# Fitting an antibody to a head-tail adaptor protein

A phenylalanine projects from a strand of the target, a bacterial head-tail adaptor protein, and both chains of the starting antibody Fv rest against it.

Target sequence: MSIKLNHFIELFRVEQETDPDGFPVERDVFLASVRAYREDRYGSETWKNRSLFSTATTLFRIRRVPGITLDTRCVVVTEDGRHNILSVEDIRRKGLYWEILAERVDTEGVVKDG

Starting antibody: VH: QVQLQQSGAELVKPGASVKLSCKASGYTFTDFSIYWVKQRPGQGLEWIGEIQTNSGYTNFNEKFKSKATLTVDKSSSTAYMQLSSLTSEDSAVYYCTRKFLLKYWGQGTLVTVSA VL: DIQMTQSPASLSVSVGETVTITCRASENINNQLAWYQQKQGKSPQLLVYAADALADGVPSRFSGSGSGTQYSLKINSLQSEDFGSYYCQHRDSSRLTFGGGTKLEIK

This is the structural model for those sequences.
């Protein structure tokens, strides 16, 4: 069994900030750049047992990154765009790899379904 | 293909301001920050600041906070940098580059400040 | 702020030689380091990211290594097109920092 980490991704945490004029603004706080396994969704059949994540478009698998916490406040940025994290799971509960389920976001904030 | 097309060279007087543009194409503009980088002749690369194109959030190298203003126009997929109170120290090539490994760079805009 | 100290500042070498350029961070940067090549009159081009990952289209004679505070770019069997300037670069949560650069001259 092997995990091919042949893609590259950037991880950010989204935080709420206030600009100098007092208006709310979001800030992407850079966490890390890492290699990842990537799997794009092709219809719902491969993913039929994941009904809580019906909007998911992409699965990433990465080595655990020391010193950071990934959760649903985070995003994954790839060469082709921005993805909201839906869930993060510890693969086989060994603490070595994280499985990230994410949804691709378009320019108007509507998730594009492939 | 991702492209960052920068505005043309500028010849300006000391004390003036200049506004440089960086037009993006080939990708979703609001997915990635734009970074601005300065390079004086024969010298190294110096980060000026970042604009997060989705939110308008800006983050600056302290050296440039009072020199540079970063804005975006989402409808034209264009980032702008205004440089104010120009001096000879501002004569340089200015690059825009896109977030995600800083893989994509504009061609650079030469600004020459001449008395 | 994290400082990136790059050495040597310049290097004159012959085609076919192997060169190593180093970059030292003022604190542990956890392999979050990239290397760029800039040829005269051109924009910088990404060579290596994440300390040791070769960017697409970059010749295999380039390699990155290192961890913690010490990082290196190695160029095996230098070619005439490899002259130019090289920069290491780090990004943290708020800042982007370049090393001072290494000018590589082919002799």
């Amino acid at each position: 069994m092997s995990i091919k980490l042949n893609h590259f991704i950037e991880l950010f945490r989204v935080e709420q900030e206030t600009d100098p004029d007092g208006f709310p603004v979001e800030r992407d706080v850079f966490l890390a750049s890492v290699r990842a396994y990537r799997e794009d969704r092709y219809g719902s059949e491969t993913w039929k047992n994941r009904s809580l994540f019906s909007t998911a478009t992409t699965l990433f698998r990465i080595r655990r990154v020391p010193g950071i916490t990934l959760d649903t406040r985070c995003v994954v940025v790839t060469e082709d765009g921005r993805h909201n994290i839906l869930s993060v799971e510890d693969i086989r509960r060994k603490g070595l790899y994280w499985e990230i389920l994410a949804e691709r976001v378009d320019t108007e904030g509507v998730v594009k379904d492939g | 293909q991702v492209q960052l097309q920068q505005s043309g060279a500028e010849l300006v007087k000391p004390g003036a301001s200049v506004k440089l543009s960086c037009k993006a194409s080939g990708y979703t503009f609001t997915d990635f920050s734009i970074y601005w980088v300065k390079q004086r002749p024969g010298q190294g690369l110096e980060w000026i600041g970042e604009i997060q194109t989705n939110s308008g959030y800006t983050n600056f190298n302290e050296k440039f906070k009072s020199k540079a203003t970063l804005t975006v126009d989402k409808s034209s997929s264009t980032a702008y940098m205004q440089l104010s109170s120009l001096t000879s120290e501002d004569s340089a090539v200015y690059y825009c580059t896109r977030k995600f490994l800083l893989k994509y760079w504009g061609q650079g805009t030469l600004v020459t400040v001449s008395a | 702020d994290i400082q990136m100290t790059q050495s040597p500042a310049s290097l004159s070498v012959s085609v076919g030689e192997t060169v190593t350029i180093t970059c030292r961070a003022s604190e542990n940067i956890n392999n979050q380091l990239a290397w760029y090549q800039q040829k005269q009159g051109k924009s910088p081009q990404l060579l290596v990211y994440a300390a040791d990952a070769l960017a697409d289209g970059v010749p295999s004679r380039f390699s990155g290594s290192g961890s913690g505070t010490q990082y290196s770019l190695k160029i095996n069997s230098l070619q005439s097109e490899d002259f130019g300037s090289y920069y290491c670069q780090h990004r943290d949560s708020s800042r982007l920092t370049f090393g001072g650069g290494t000018k590589l001259e082919i002799k």

Every structure and outcome here comes from computed predictions, not measurements. Numbering is sequential along each chain. Antibody residues are marked heavy or light, and each variant is built from and compared with the incumbent, the best design so far.

## Heavy T28E, T30R and F100R

Do heavy T28E, T30R and F100R leave the target bound more firmly? No, far less firmly, by prediction.

Heavy Phe100 starts out nestled among target Phe8, Ile9, Glu10, Val77, Thr78 and Glu79, while both threonines lie by target Thr107. The variant has no reliable placement. Forcing arginine into a partly greasy site is a plausible cause, but no mutation is tested alone.

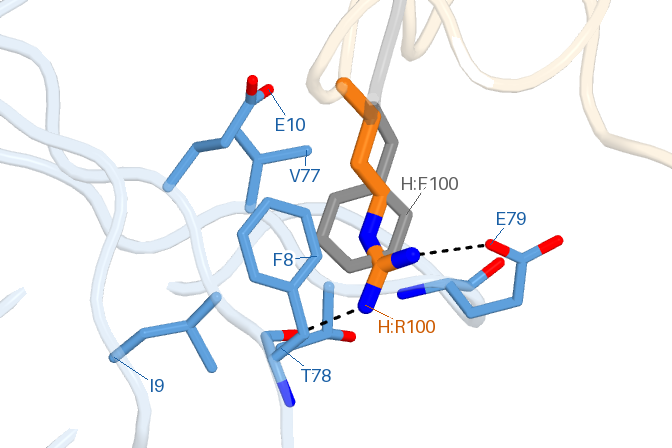
Heavy F100R, with the old side chain gray, the new one orange, and target Phe8, Glu10, Val77 and their neighbours blue. In every panel, a dashed line is a polar contact in that particular model; some don't hold up in repeat predictions, and the text doesn't count them.

## Heavy F32G with light Q32Y and D92K

How does heavy F32G with light Q32Y and D92K rate? Very harmful to predicted binding.

In the incumbent, heavy Phe32 covers target Val77, light Gln32 hydrogen-bonds to the backbone of target Ser33, and light Asp92 grazes target Phe30. Glycine removes a ring and lysine reverses a charge, but with no dependable complex to inspect, the cause stays open.

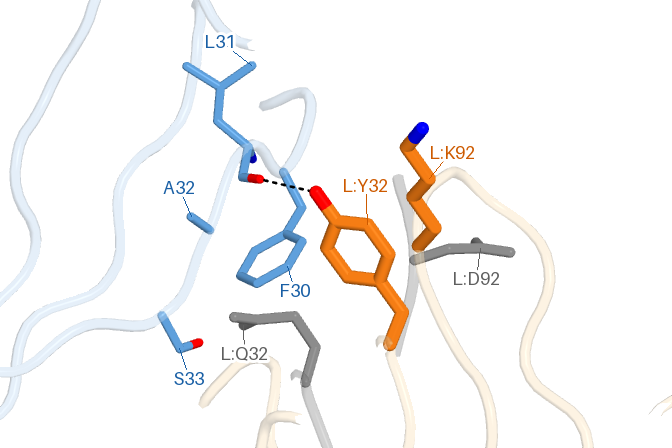
Light Q32Y and D92K near target Phe30, Leu31, Ala32 and Ser33.

## Heavy L101H

What's the verdict on heavy L101H? Favourable: predicted binding improves, and this becomes the incumbent.

Like leucine, this CDR-H3 histidine touches target Phe8 and bonds through its backbone to target Glu10. It adds packing against Glu10 and a hydrogen bond to target Ser33, while light Ala53 now reaches Phe8. A polar ring may suit this border between oily and polar surface.

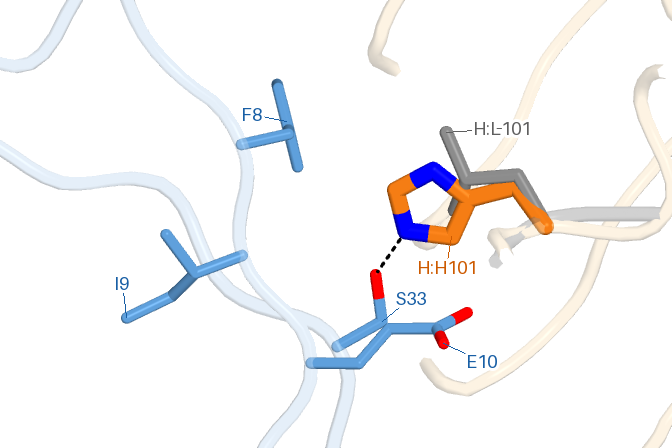
Heavy L101H beside target Phe8, Ile9, Glu10 and Ser33.

## Light Q32E

Does light Q32E tighten the hold? Yes, the modelled hold is firmer, and the mutation is kept.

This CDR-L1 residue retains its bond to the backbone of target Ser33, adds one to the serine's hydroxyl, and shifts its packing from target Ala32 to Phe30 and Ser33. These gains apparently outweigh heavy His101 losing its hydrogen bonds.

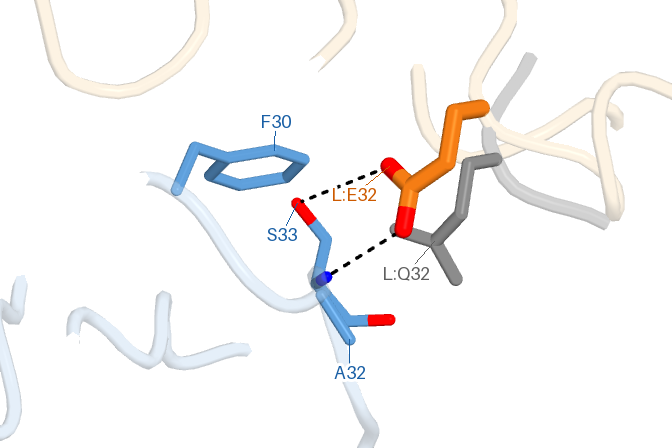
Light Q32E beside target Phe30, Ala32 and Ser33.

## Heavy H101Y

How would you rate heavy H101Y? Neutral in the prediction, so histidine stays.

Histidine rests on target Phe8, whereas tyrosine only brushes target Phe8, Glu10 and Ser33. The contacts do not explain why the looser fit costs nothing.

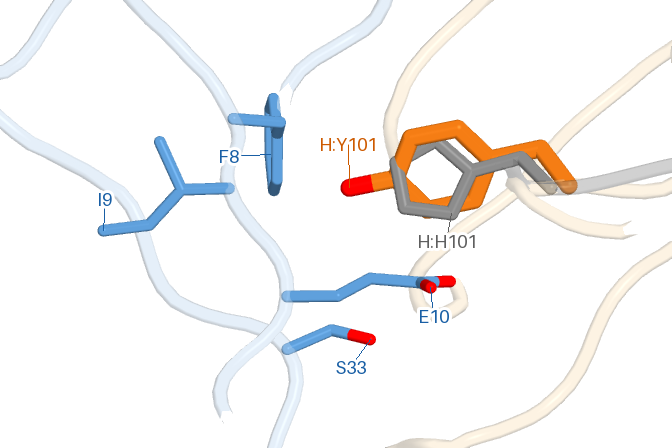
Heavy H101Y with target Phe8, Ile9, Glu10 and Ser33.

## Heavy T28R, S55T and R98D

What's the verdict on heavy T28R, S55T and R98D? Unfavourable, with much weaker predicted binding.

Beforehand, heavy Thr28 touches target Thr107, heavy Ser55 bonds to the backbone of target Glu26, and heavy Arg98 skims target Glu79. The variant finds no convincing position. Aspartate might repel Glu79 or disturb the base of CDR-H3, though either other mutation could contribute.

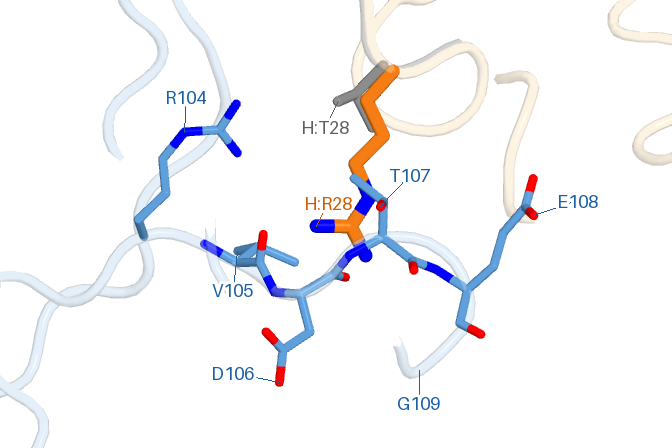
Heavy T28R, with the variant overlaid on the earlier design's pose, near target Arg104 through Gly109.

## Light R91H

Is the target held more firmly after light R91H? No, about as firmly in the model, and arginine stays.

Both side chains lean on target Phe30 from CDR-L3. Heavy Lys99 and His101 gain polar contacts with target Glu10, without evident benefit.

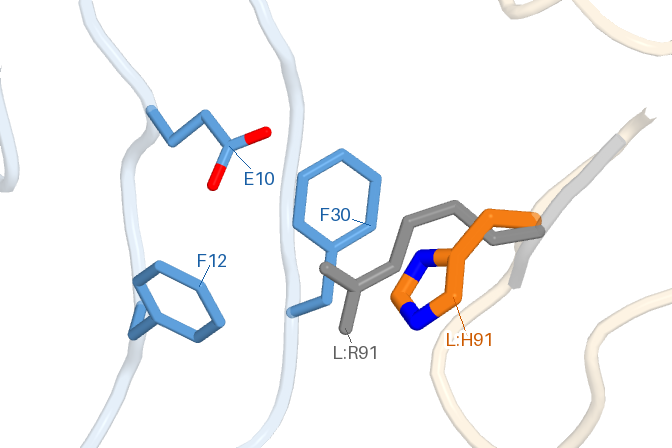
Light R91H near target Glu10, Phe12 and Phe30.

## Light E32Y

How does light E32Y rate? Neutral for expected binding, so the incumbent stands.

Tyrosine keeps the packing on target Phe30 and Ser33 and the bond to the serine's backbone, trading the hydroxyl bond for contact with target Ala32. The shared contacts probably matter more than negative charge.

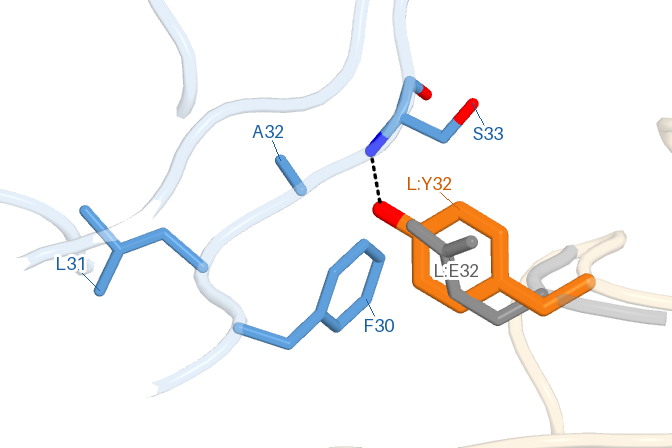
Light E32Y against target Phe30, Leu31, Ala32 and Ser33.

## Light Y49F

What's the verdict on light Y49F? Neutral: predicted binding is essentially unchanged, and tyrosine remains.

Either ring at this framework position lies against target Phe8, suggesting that the hydroxyl is dispensable. Heavy His101 recovers its hydrogen bonds, to no clear advantage.

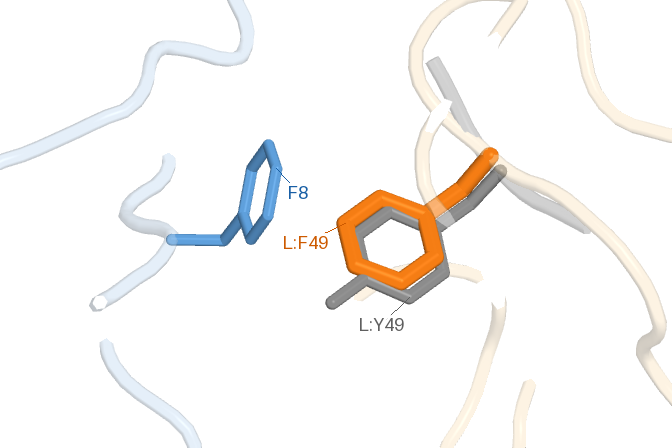
Light Y49F next to target Phe8.

## Heavy Q52N

Does heavy Q52N strengthen the grip? No, the computed grip is far weaker.

In CDR-H2, glutamine lies against target Asp28 and bonds to its backbone. Asparagine, one carbon shorter, loses both contacts and bonds to the aspartate's side chain instead. Reaching the strand's backbone seems important.

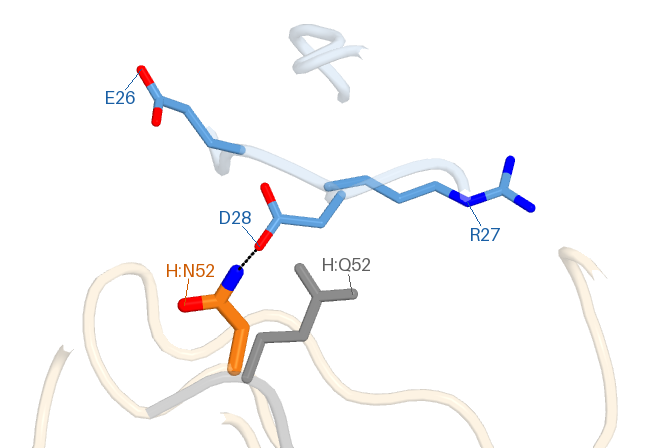
Heavy Q52N beside target Glu26, Arg27 and Asp28.

## Heavy N54Q and Y57W with light E32M

How would you rate heavy N54Q and Y57W with light E32M? Harmful, the prediction says.

Light Met32 still touches target Phe30 but cannot reproduce the hydrogen bonds to target Ser33. Heavy Trp57 bonds to target Glu17 but leaves target Val25, and heavy residue 54 makes only glancing contact either way. Losing Ser33 is a reasonable but unproven explanation.

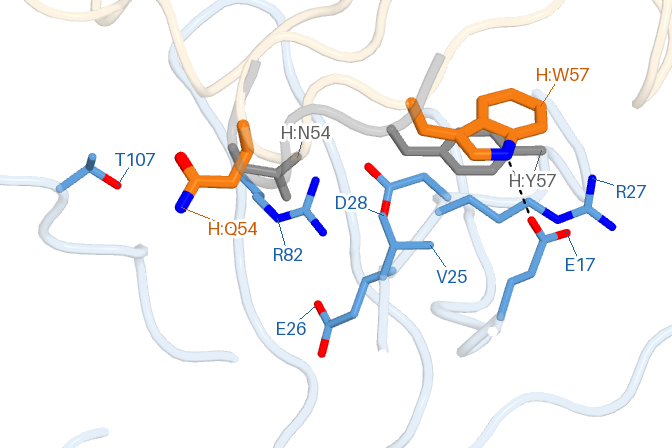
Heavy Y57W and N54Q with target Glu17, Val25 through Asp28, Arg82 and Thr107.

## Heavy D31N, Q52E and Y57F

What's the verdict on heavy D31N, Q52E and Y57F? Strongly unfavourable, with far weaker modelled binding.

Heavy Asn31 gives up the salt bridge to target Arg104, and heavy Glu52 brings negative charge close to target Asp28. Heavy Phe57 preserves tyrosine's packing, so suspicion falls on the charge changes.

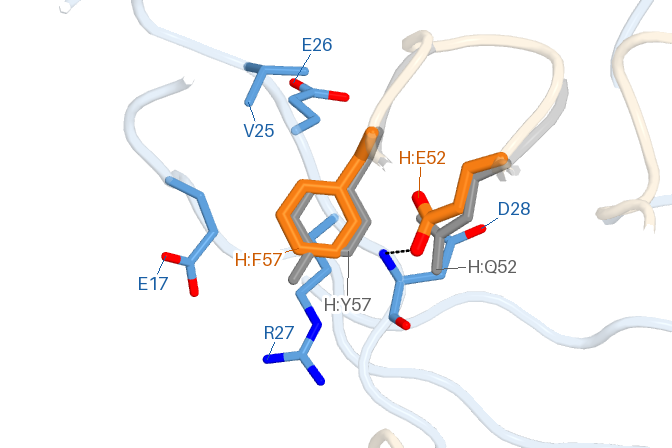
Heavy Y57F and Q52E near target Glu17 and Val25 through Asp28.

## Heavy H101G

Does heavy H101G leave the target bound more firmly? No, less firmly, by prediction.

Glycine makes a backbone bond to target Glu10 but has no side chain to cover target Phe8, which also loses touch with light Ala50. Since tyrosine is tolerated here, side-chain bulk or a less flexible loop may be what counts.

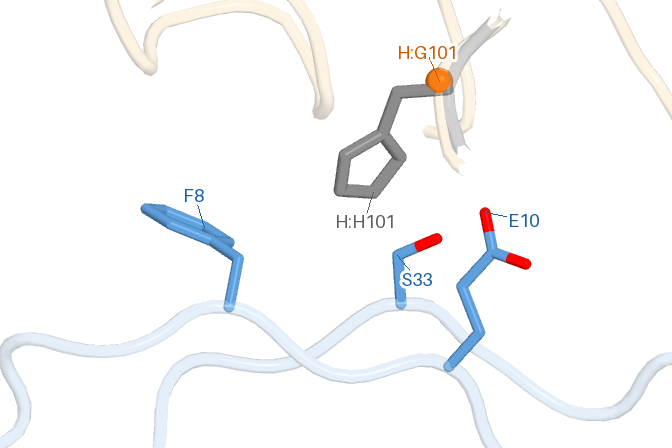
Heavy H101G with target Phe8, Glu10 and Ser33.

## Heavy Q52E

How does heavy Q52E rate alone? Harmful to predicted binding.

Glutamate has glutamine's reach, keeps the bond to the backbone of target Asp28, and adds contact with target Arg27. Repulsion from the aspartate's side chain probably explains the loss. The earlier combination fares worse, suggesting that its other mutations carry a cost too.

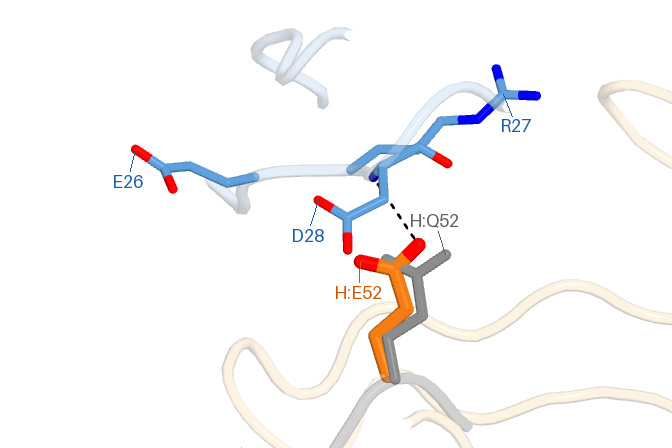
Heavy Q52E beside target Glu26, Arg27 and Asp28.

## Heavy D31E with light Y49M and S93M

What's the verdict on heavy D31E with light Y49M and S93M? Unfavourable, with weaker binding expected.

Heavy Glu31 preserves the salt bridge to target Arg104. Light Met49 meets target Phe8 without an aromatic ring, and light Met93 exchanges a backbone bond to target Arg27 for contact with target Val29. Either methionine could be responsible, but the effects cannot be separated.

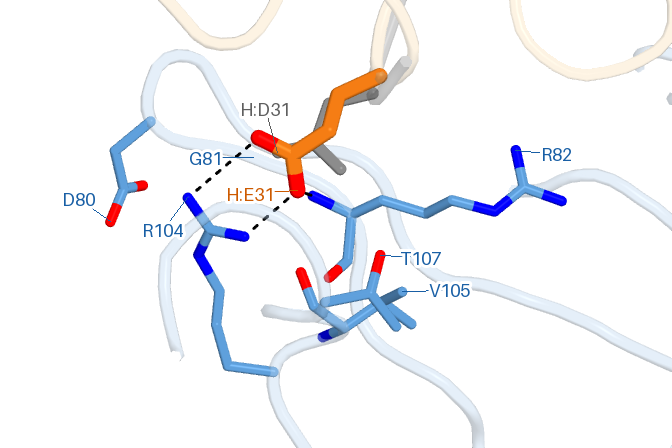
Heavy D31E near target Gly81, Arg82, Arg104 and their neighbours.

## Heavy Y57W and K99S with light E32Y

Do heavy Y57W and K99S with light E32Y give a firmer hold? Yes, the predicted hold is firmer, and all three are kept.

Heavy Trp57 donates a hydrogen bond to target Glu17 while retaining tyrosine's contacts with target Val25 and Arg27. Heavy Ser99 makes no lasting contact where lysine touched target Phe12. Light Tyr32 spreads over target Phe30, Ala32 and Ser33. Light E32Y is neutral alone and heavy Y57W also appears in a losing variant, so no single mutation can claim the gain.

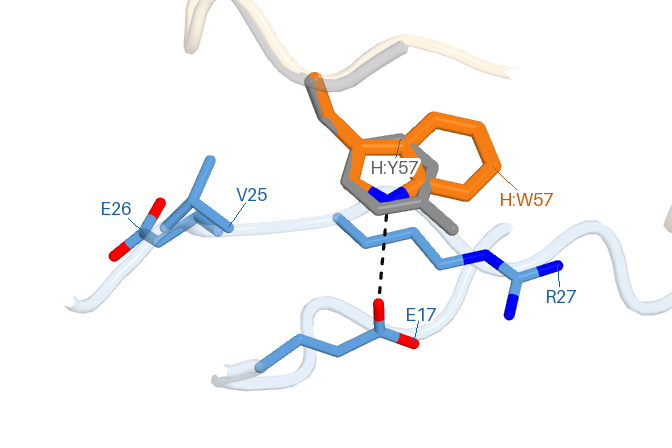
Heavy Y57W against target Glu17, Val25, Glu26 and Arg27.

## What this target wants

The best design carries heavy Y57W, K99S and L101H with light Q32Y. It has a confidently modelled interface and is predicted to bind far better than the start.

Final antibody: VH: QVQLQQSGAELVKPGASVKLSCKASGYTFTDFSIYWVKQRPGQGLEWIGEIQTNSGWTNFNEKFKSKATLTVDKSSSTAYMQLSSLTSEDSAVYYCTRSFHLKYWGQGTLVTVSA VL: DIQMTQSPASLSVSVGETVTITCRASENINNYLAWYQQKQGKSPQLLVYAADALADGVPSRFSGSGSGTQYSLKINSLQSEDFGSYYCQHRDSSRLTFGGGTKLEIK

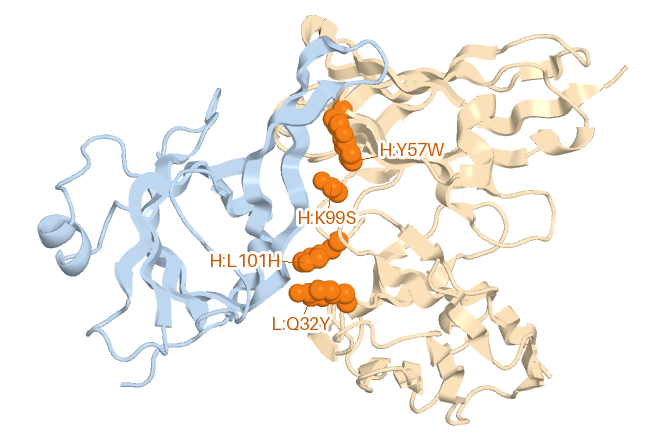
The whole final complex, with the target pale blue, the antibody pale orange, and side chains that differ from the start as orange spheres.

The predictions favour rings around target Phe8: histidine or tyrosine at heavy 101, tyrosine or phenylalanine at light 49, and probably the broadly packed heavy Phe100. Along the target's strands, they favour neutral glutamine at heavy 52, long enough to reach the Asp28 backbone, and glutamate or tyrosine at light 32, touching Phe30 while bonding to the Ser33 backbone. An aromatic at heavy 57 covers target Val25 and Arg27, with tryptophan favoured in combination with heavy Ser99 and light Tyr32.

They argue against shortening heavy Gln52, making it acidic, or placing glycine at heavy 101. Less certainly, since the evidence comes from combinations, they discourage stripping the rings from heavy Phe32 and Phe100, reversing the charge of heavy Arg98, or removing hydrogen bonding at light 32.